The binder covered a mixed surface on a nitroreductase family deazaflavin-dependent oxidoreductase from the Terrabacteria group. The site ran from the N-terminal tail and first helix, across a strand and its neighbouring loops, to a helical patch rich in aromatic residues.

Target sequence: MAQIPDDLAAANRKLIGEFRAAGRSLPGRPLLLLTTTGARTGTARTTPMMYVRLDDRLLVIASAAGSPRHPDWYHNLVANPDVTVEVDGEEYRATARPADDRDALFARIEERYPFFTDHQAGVDRRIPVVELIRA

Starting design, a 119-residue nanobody: QVKLEESGGGLVQAGRSLRLSCAASEHLIFFRLMGWFRQAPGKERESVAVIRTYDGEISYADSVKGRFTISRDNAKKTLYLQMNSLKPEDTAVYYCAALYVGGGLYLSWGQGTQVTVSS

Predicted complex (target, then binder):
């Protein structure tokens, strides 16, 4: 029985398992898995998230669904930029870098996905755009 | 965050039908699961119907099977609940909910719409 879970951690594990079992790609769905090192714990933390490709750059957006604070995975990659990416049937190491050209990228992202404009308008923080660069 | 807005609730006589709508602020392809929940006074919120958006798998609560139908219109970004043969025990606030993937997994809820079924 498909159900919306009470426990987001359990839902996260289930989505990760489904993505991997599908060969690390869901056609038509801009989804990747990002594995960071927990800034406080030192343990691996895997998060499924949407991505955007612009000019061959692989980007993820730290909007946290409009939350006033940056998501944990953003803090983790700032502390340790060595990450693992699972996308398009591949798994590889990458360097995560908050983009210096964030405003230009975010404007293009908003064009494709207008709901990011609402996310940014609803928070005081500048929502980061993070580039994932193959190691 | 993705906004969900329910409509279509009201007062209705037992045996009649209502159709609930849930308008989403973004395309349903970003949602993993969408569903309807209900909460009667003094009771816990319970699942009514859930659809897995990428393959269309549907689950219903036993209490509504054969009477309620969940459906969606991707072009209108809208989830529906057709409620037939309504009973007084269906009286509740009905909520739309969606599990969506952005920069992580997120759960969005609508504000709810009241359904009251009189005998």

All structures and binding effects here were computed rather than measured, and may be mistaken. Numbering is sequential along each chain and follows no antibody scheme.

In the starting model, CDR3 made backbone hydrogen bonds to target Met50 and Trp73, while CDR1 reached target Glu18, Arg29 and Tyr113. Binder Leu33, Phe37, Val50 and Leu107 gathered around Ile4 in the target's tail. This design served as the first lead.

## Tyr106 to phenylalanine

The CDR3 substitution p.Tyr106Phe left predicted affinity about the same. Both rings packed against Ala64 and Ala65 in a target loop, suggesting that the hydroxyl added little against these small nonpolar residues. The starting design remained the current lead.

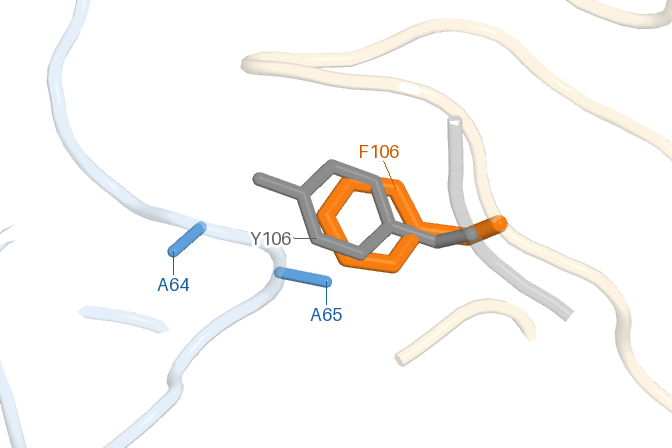
Close-up of p.Tyr106Phe, with the old side chain in gray, the new one in orange and target Ala64 and Ala65 in blue. The close-ups each come from a single predicted structure, whose polar contacts are dashed; the text follows the consensus of the predictions, so the two can differ.

## Ser59 to valine

Predicted affinity held steady with p.Ser59Val in CDR2. Serine lay against target Met1 and Ala2 and hydrogen-bonded to the Ala2 backbone; valine, lacking a hydroxyl, kept only the Ala2 packing. New contacts elsewhere, including a hydrogen bond from binder Glu26 to target His119, may have compensated. Serine stayed.

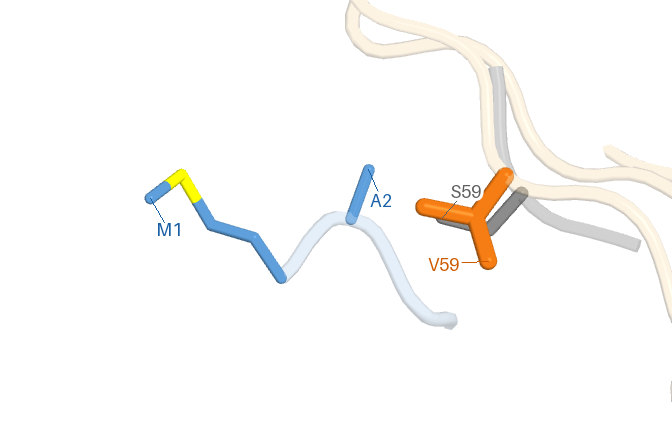
The p.Ser59Val substitution beside target Met1 and Ala2.

## Val50 to leucine

Also in CDR2, p.Val50Leu made no appreciable difference to predicted affinity and was not kept. Valine contacted target Ala2, Gln3 and Ile4, whereas leucine packed against Ala2 alone. The longer side chain found no additional surface on the tail.

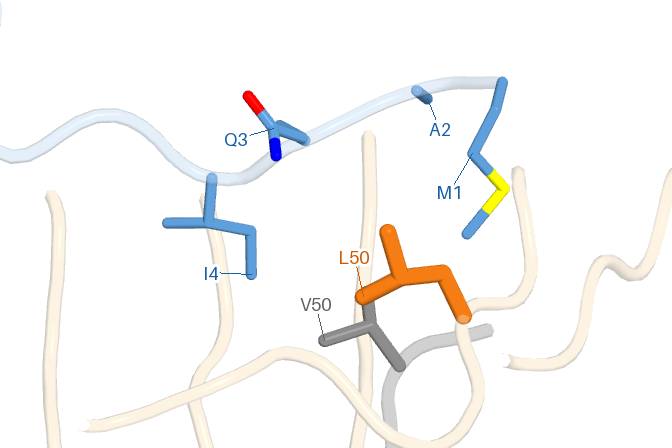
Binder p.Val50Leu with target Met1, Ala2, Gln3 and Ile4.

## Leu105 to glutamate

With p.Leu105Glu in CDR3, predicted affinity fell sharply. Leucine had rested on Ala11, Asn12 and Leu15 of the target's first helix. The mutant could not be placed reliably, so its contacts were unknown, but burying a carboxylate against this largely nonpolar patch would probably be costly. Leucine was retained.

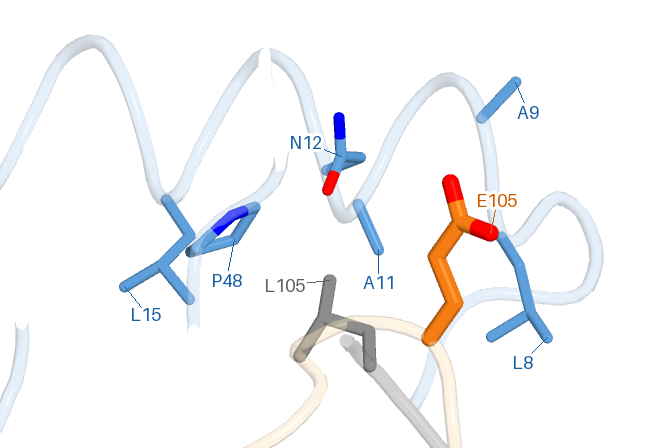
The p.Leu105Glu mutant laid onto the earlier design's pose, near target Ala11, Asn12 and Leu15.

## Met34 to isoleucine, Tyr106 to serine

The double mutant p.Met34Ile + p.Tyr106Ser roughly matched the current lead in predicted affinity. At CDR1 position 34, either residue only grazed target Ile4. Serine gave up the ring's packing on target Ala64 and Ala65, while binder Tyr100 settled against that same Ala65, perhaps making up some of the loss. Neither substitution was carried forward.

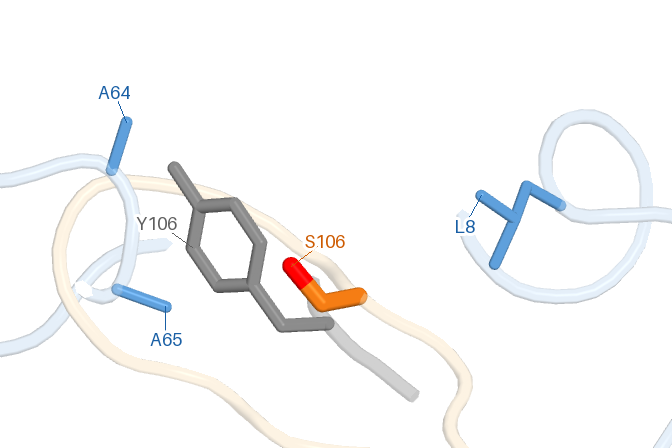
The p.Tyr106Ser substitution with target Leu8, Ala64 and Ala65.

## Tyr106 to alanine

On its own, p.Tyr106Ala also left predicted affinity essentially unchanged. Alanine lost the packing against target Ala64 and Ala65 and merely brushed target Leu8. The aromatic ring therefore seemed dispensable in this background, although the current lead kept it.

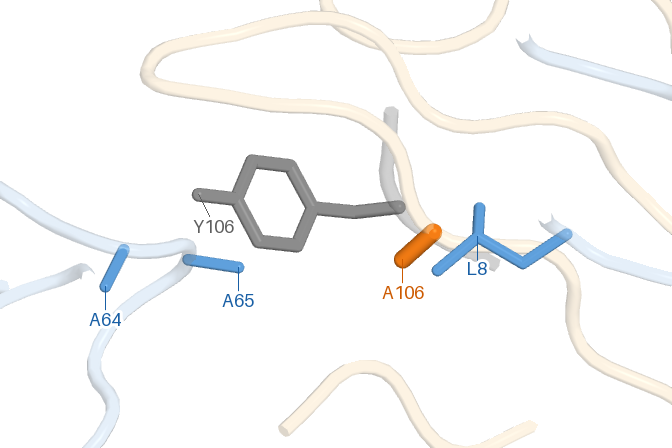
Target Leu8, Ala64 and Ala65 around binder p.Tyr106Ala.

## Tyr100 to leucine

No real shift in predicted affinity followed p.Tyr100Leu. This CDR3 tyrosine had made only glancing contact with target Ala65, Phe115 and His119, and leucine made no consistent contact at all. There was apparently little to lose here, and the starting design remained the current lead.

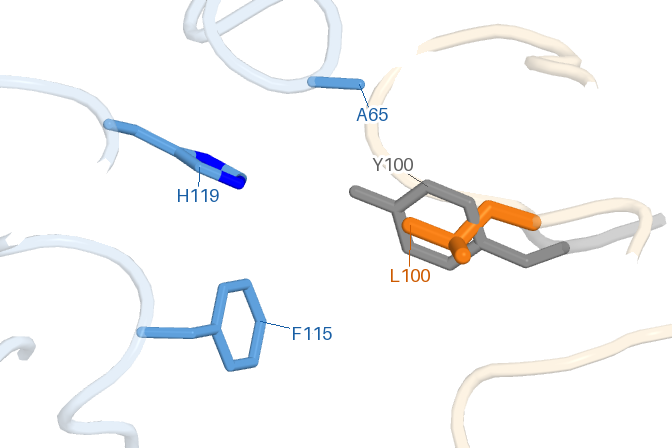
The p.Tyr100Leu substitution near target Ala65, Phe115 and His119.

## Gly102 to leucine

Predicted affinity rose with p.Gly102Leu in CDR3. Glycine had offered a main-chain hydrogen bond to the backbone of target Met50. Leucine preserved that bond and added packing against target Ala65 and Phe115, so it probably filled a nonpolar space without disturbing the loop. Binder Phe30 also gained contact with target Phe115, but that had happened in neutral mutants too. This mutant became the current lead.

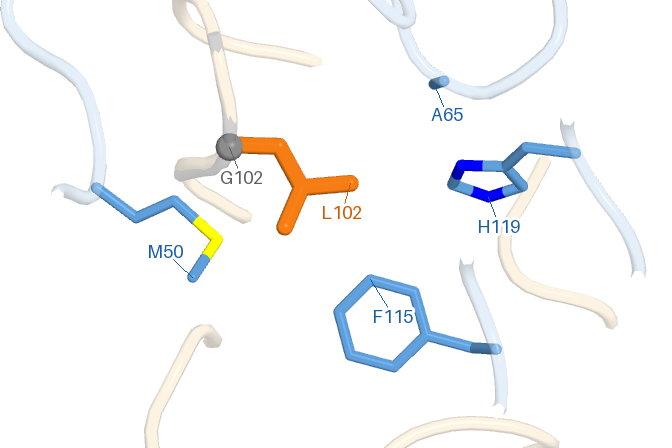
Binder p.Gly102Leu among target Met50, Ala65, Phe115 and His119.

## Gly104 and Tyr106 to phenylalanine

Combining p.Gly104Phe + p.Tyr106Phe lowered predicted affinity. Binder Gly104 had formed a backbone hydrogen bond with target Pro48; phenylalanine instead leaned on target Ala64, and binder Phe106 kept only target Ala65. The backbone bond between binder Leu102 and target Met50 disappeared as well.

Since p.Tyr106Phe had been neutral earlier, bulk at position 104 was the likelier cause, perhaps by prying CDR3 away from the strand, though that substitution was never tested alone. Both were dropped.

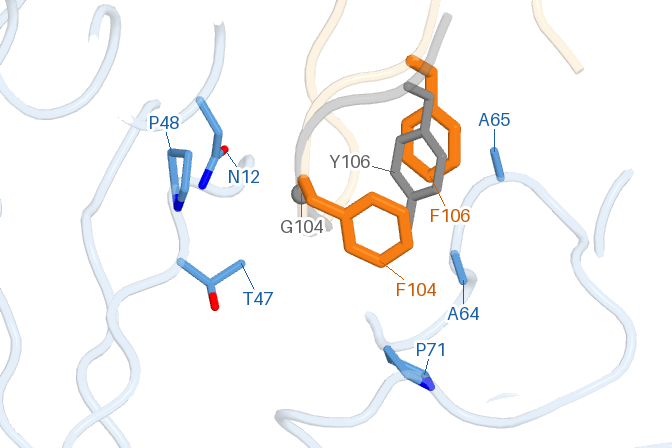
The pair p.Gly104Phe + p.Tyr106Phe, with target residues including Pro48, Ala64 and Ala65.

## Tyr54 to phenylalanine, Gly103 to aspartate

For p.Tyr54Phe + p.Gly103Asp, predicted affinity rose, and both entered the current lead. In CDR3, aspartate kept glycine's backbone hydrogen bond to target Trp73, packed against that residue, and added hydrogen bonds to it and to the target Ala64 backbone. A short carboxylate is well suited to accepting such bonds.

In CDR2, Phe54 gave up the tyrosine's hydrogen bond to target Glu18, stayed against target Arg29 and gained target Leu26. The aspartate's network offered an attractive explanation, but the two contributions could not be separated.

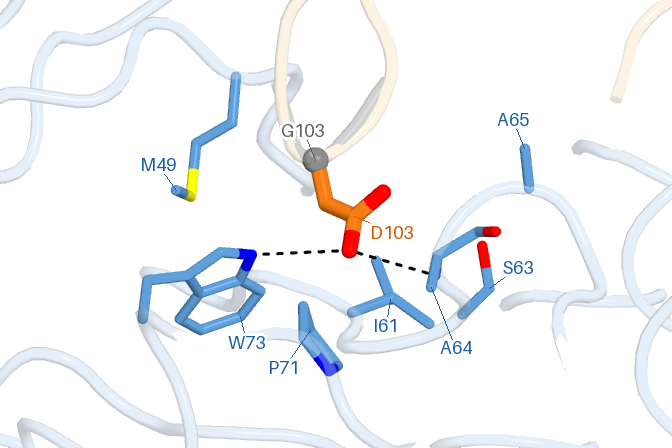
The p.Gly103Asp substitution, with target residues including Ser63, Ala64 and Trp73.

## Val50 to methionine

The p.Val50Met mutant was level with the current lead in predicted affinity. In this background binder Val50 packed against target Ala2, and methionine reached target Ile4 as well. As with leucine, a larger hydrophobic residue brought no evident benefit, so valine stayed.

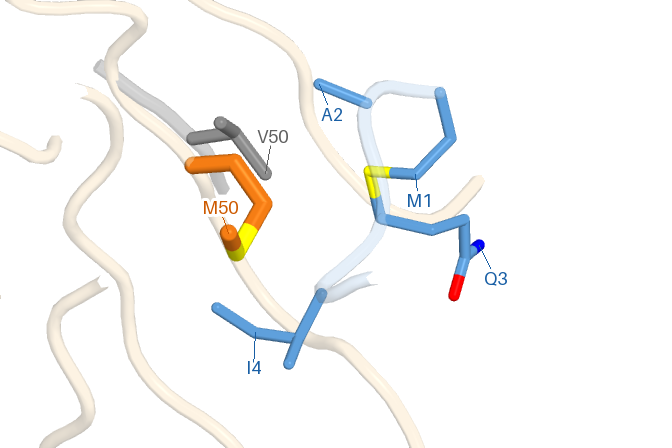
Binder p.Val50Met beside target Met1, Ala2, Gln3 and Ile4.

## Gly56 to aspartate

Introducing p.Gly56Asp into CDR2 scarcely moved predicted affinity. Neither residue engaged the target consistently, and the added charge presumably faced solvent. The substitution was not retained.

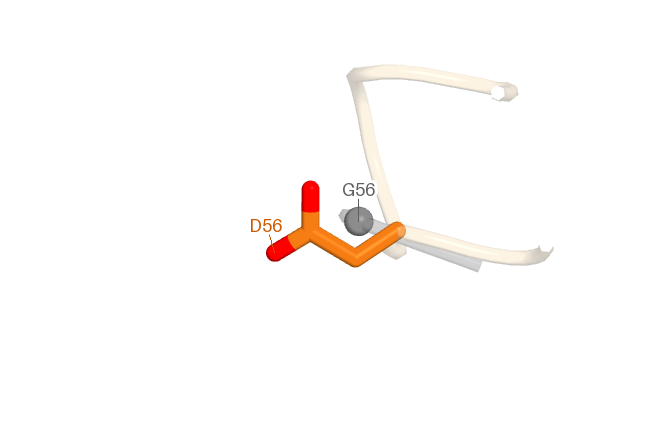
The p.Gly56Asp substitution, with no target residue close enough to be drawn.

## Asp103 to methionine

Predicted affinity fell steeply with p.Asp103Met. Methionine packed broadly against target Met50, Ile61, Ser63, Trp73 and Phe116 and kept the backbone bond to target Trp73. It lost, however, the aspartate's side-chain hydrogen bonds to target Trp73 and Ala64. The site seemed to value those polar partners above extra hydrophobic contact, and the longer side chain may also have fitted poorly. Aspartate stayed.

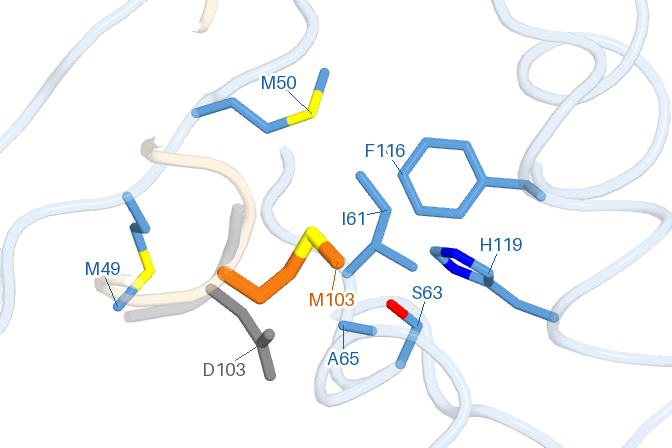
Binder p.Asp103Met, with target residues including Met50, Ile61, Ser63 and Phe116.

## Leu28 to aspartate

In CDR1, p.Leu28Asp raised predicted affinity. Leucine had no lasting contact with the target, whereas aspartate formed a salt bridge with target Arg112 and packed against target Tyr113. Engaging this helical patch apparently outweighed losses elsewhere, including the backbone hydrogen bond from binder Ile29 to target Arg29. The mutant became the current lead.

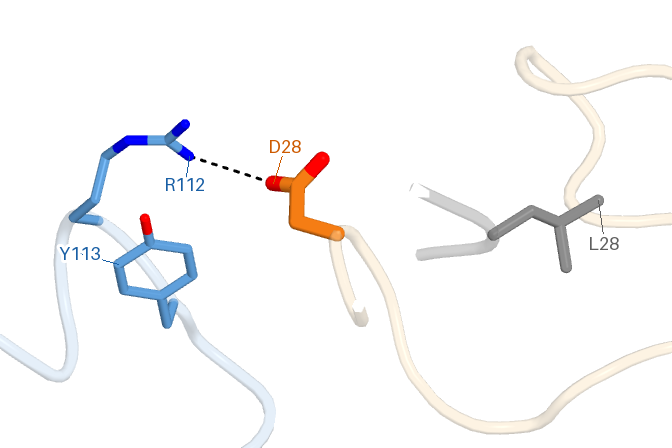
The p.Leu28Asp substitution by target Arg112 and Tyr113, with the old binder laid onto the new pose.

## Arg32 to tyrosine

A rise in predicted affinity came with p.Arg32Tyr, which was carried forward. This CDR1 arginine had lain against target Leu15 and formed a salt bridge with target Glu18. Tyrosine packed against both and hydrogen-bonded to the glutamate, while binder Arg52 also came into contact with it. The ring probably covered the helix better while still giving the carboxylate a polar partner.

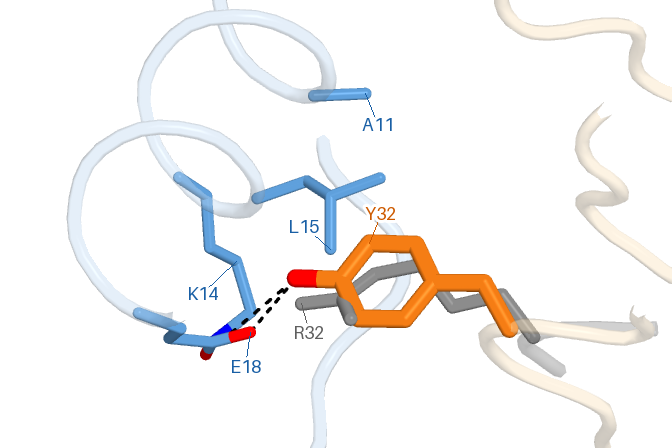
Binder p.Arg32Tyr against target Ala11, Lys14, Leu15 and Glu18.

## Ile51 to proline

The CDR2 substitution p.Ile51Pro caused a large fall in predicted affinity and was discarded. Isoleucine had only skimmed target Ala2, and proline made no stable contact. Yet the pose shifted, and neighbouring binder Val50 lost target Ala2 and Ile4. Proline restricts the backbone and removes an amide hydrogen, so it may have distorted the strand that supports CDR2.

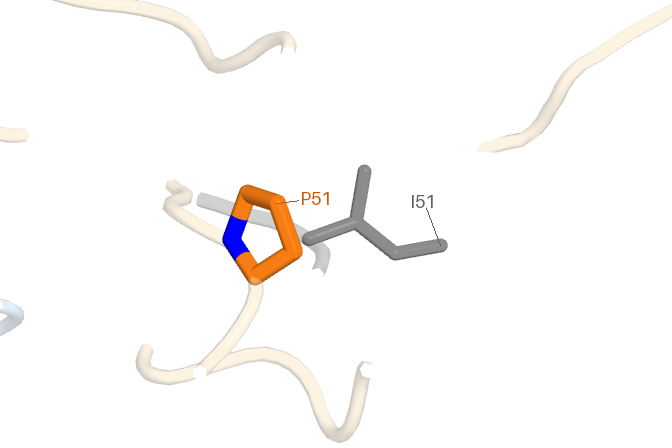
The p.Ile51Pro substitution, with the old binder laid onto the new pose and no target residue near enough to draw.

## Tyr106 to glycine

With p.Tyr106Gly, predicted affinity fell far below that of the current lead. The packing against target Ala64 and Ala65 vanished, and binder Val50 lost target Gln3 and Ile4. Loss of the ring alone was an unconvincing explanation, since alanine and serine had been tolerated. Glycine may have made CDR3 too flexible, although those earlier mutants also had a different background. Tyrosine was kept.

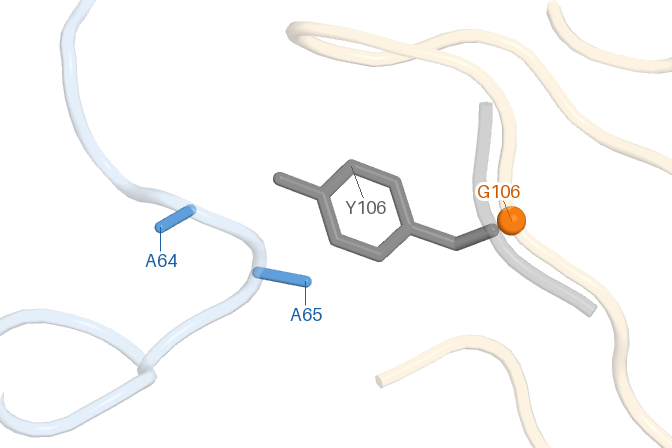
Binder p.Tyr106Gly opposite target Ala64 and Ala65.

## Gly104 to alanine

Predicted affinity was little altered by p.Gly104Ala. The backbone hydrogen bond to target Pro48 gave way to light contact with target Thr47, Pro48 and Met49, and binder Leu33 picked up target Lys14. A methyl group seemed tolerable here, and that one bond was apparently not essential. The current lead kept glycine.

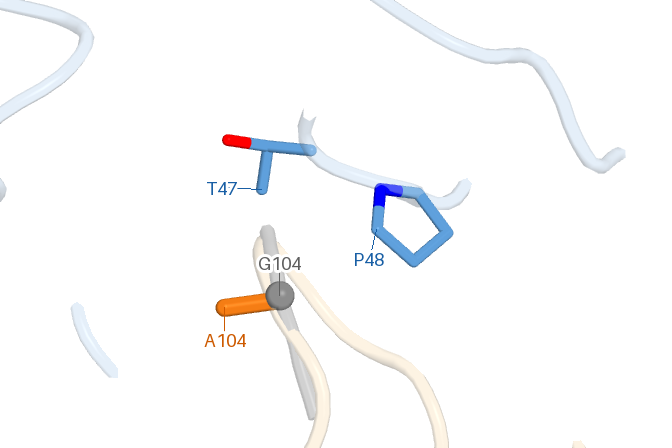
The p.Gly104Ala substitution next to target Thr47 and Pro48.

## The final design and what the target wants

The best design carried p.Leu28Asp + p.Arg32Tyr + p.Tyr54Phe + p.Gly102Leu + p.Gly103Asp. Its predicted affinity was far above that of the start, and its interface was modelled with confidence.

Final sequence: QVKLEESGGGLVQAGRSLRLSCAASEHDIFFYLMGWFRQAPGKERESVAVIRTFDGEISYADSVKGRFTISRDNAKKTLYLQMNSLKPEDTAVYYCAALYVLDGLYLSWGQGTQVTVSS

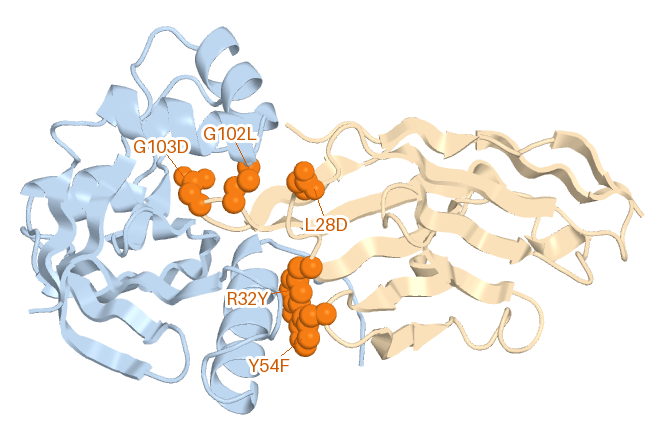
The whole final complex, with the target in pale blue, the binder in pale orange and the side chains that differ from the start as orange spheres.

The predictions favored a CDR3 whose backbone lay along the target strand at Pro48 and Met50, with polar and nonpolar side chains each in its own place. That meant leucine at binder position 102 for target Ala65 and Phe115, aspartate at 103 for target Trp73 and the Ala64 backbone, a small residue at 104, and a hydrophobic residue at 105 for the target's first helix.

Around this core, they favored tyrosine at binder position 32 against target Leu15 and Glu18, and aspartate at 28 beside target Arg112 and Tyr113, although only its packing on Tyr113 persisted in the final model. Binder Phe54 fitted against target Glu18 and Leu26, but its own benefit was untested. Binder Leu33, Phe37 and Val50 supplied a nonpolar seat for target Ile4, and enlarging position 50 gained nothing.

The same predictions argued against glutamate at binder position 105, methionine at 103 and probably a bulky ring at 104. They also disfavored proline at 51 and glycine at 106, where preserving the binder's backbone shape seemed to matter more than direct contact with the target.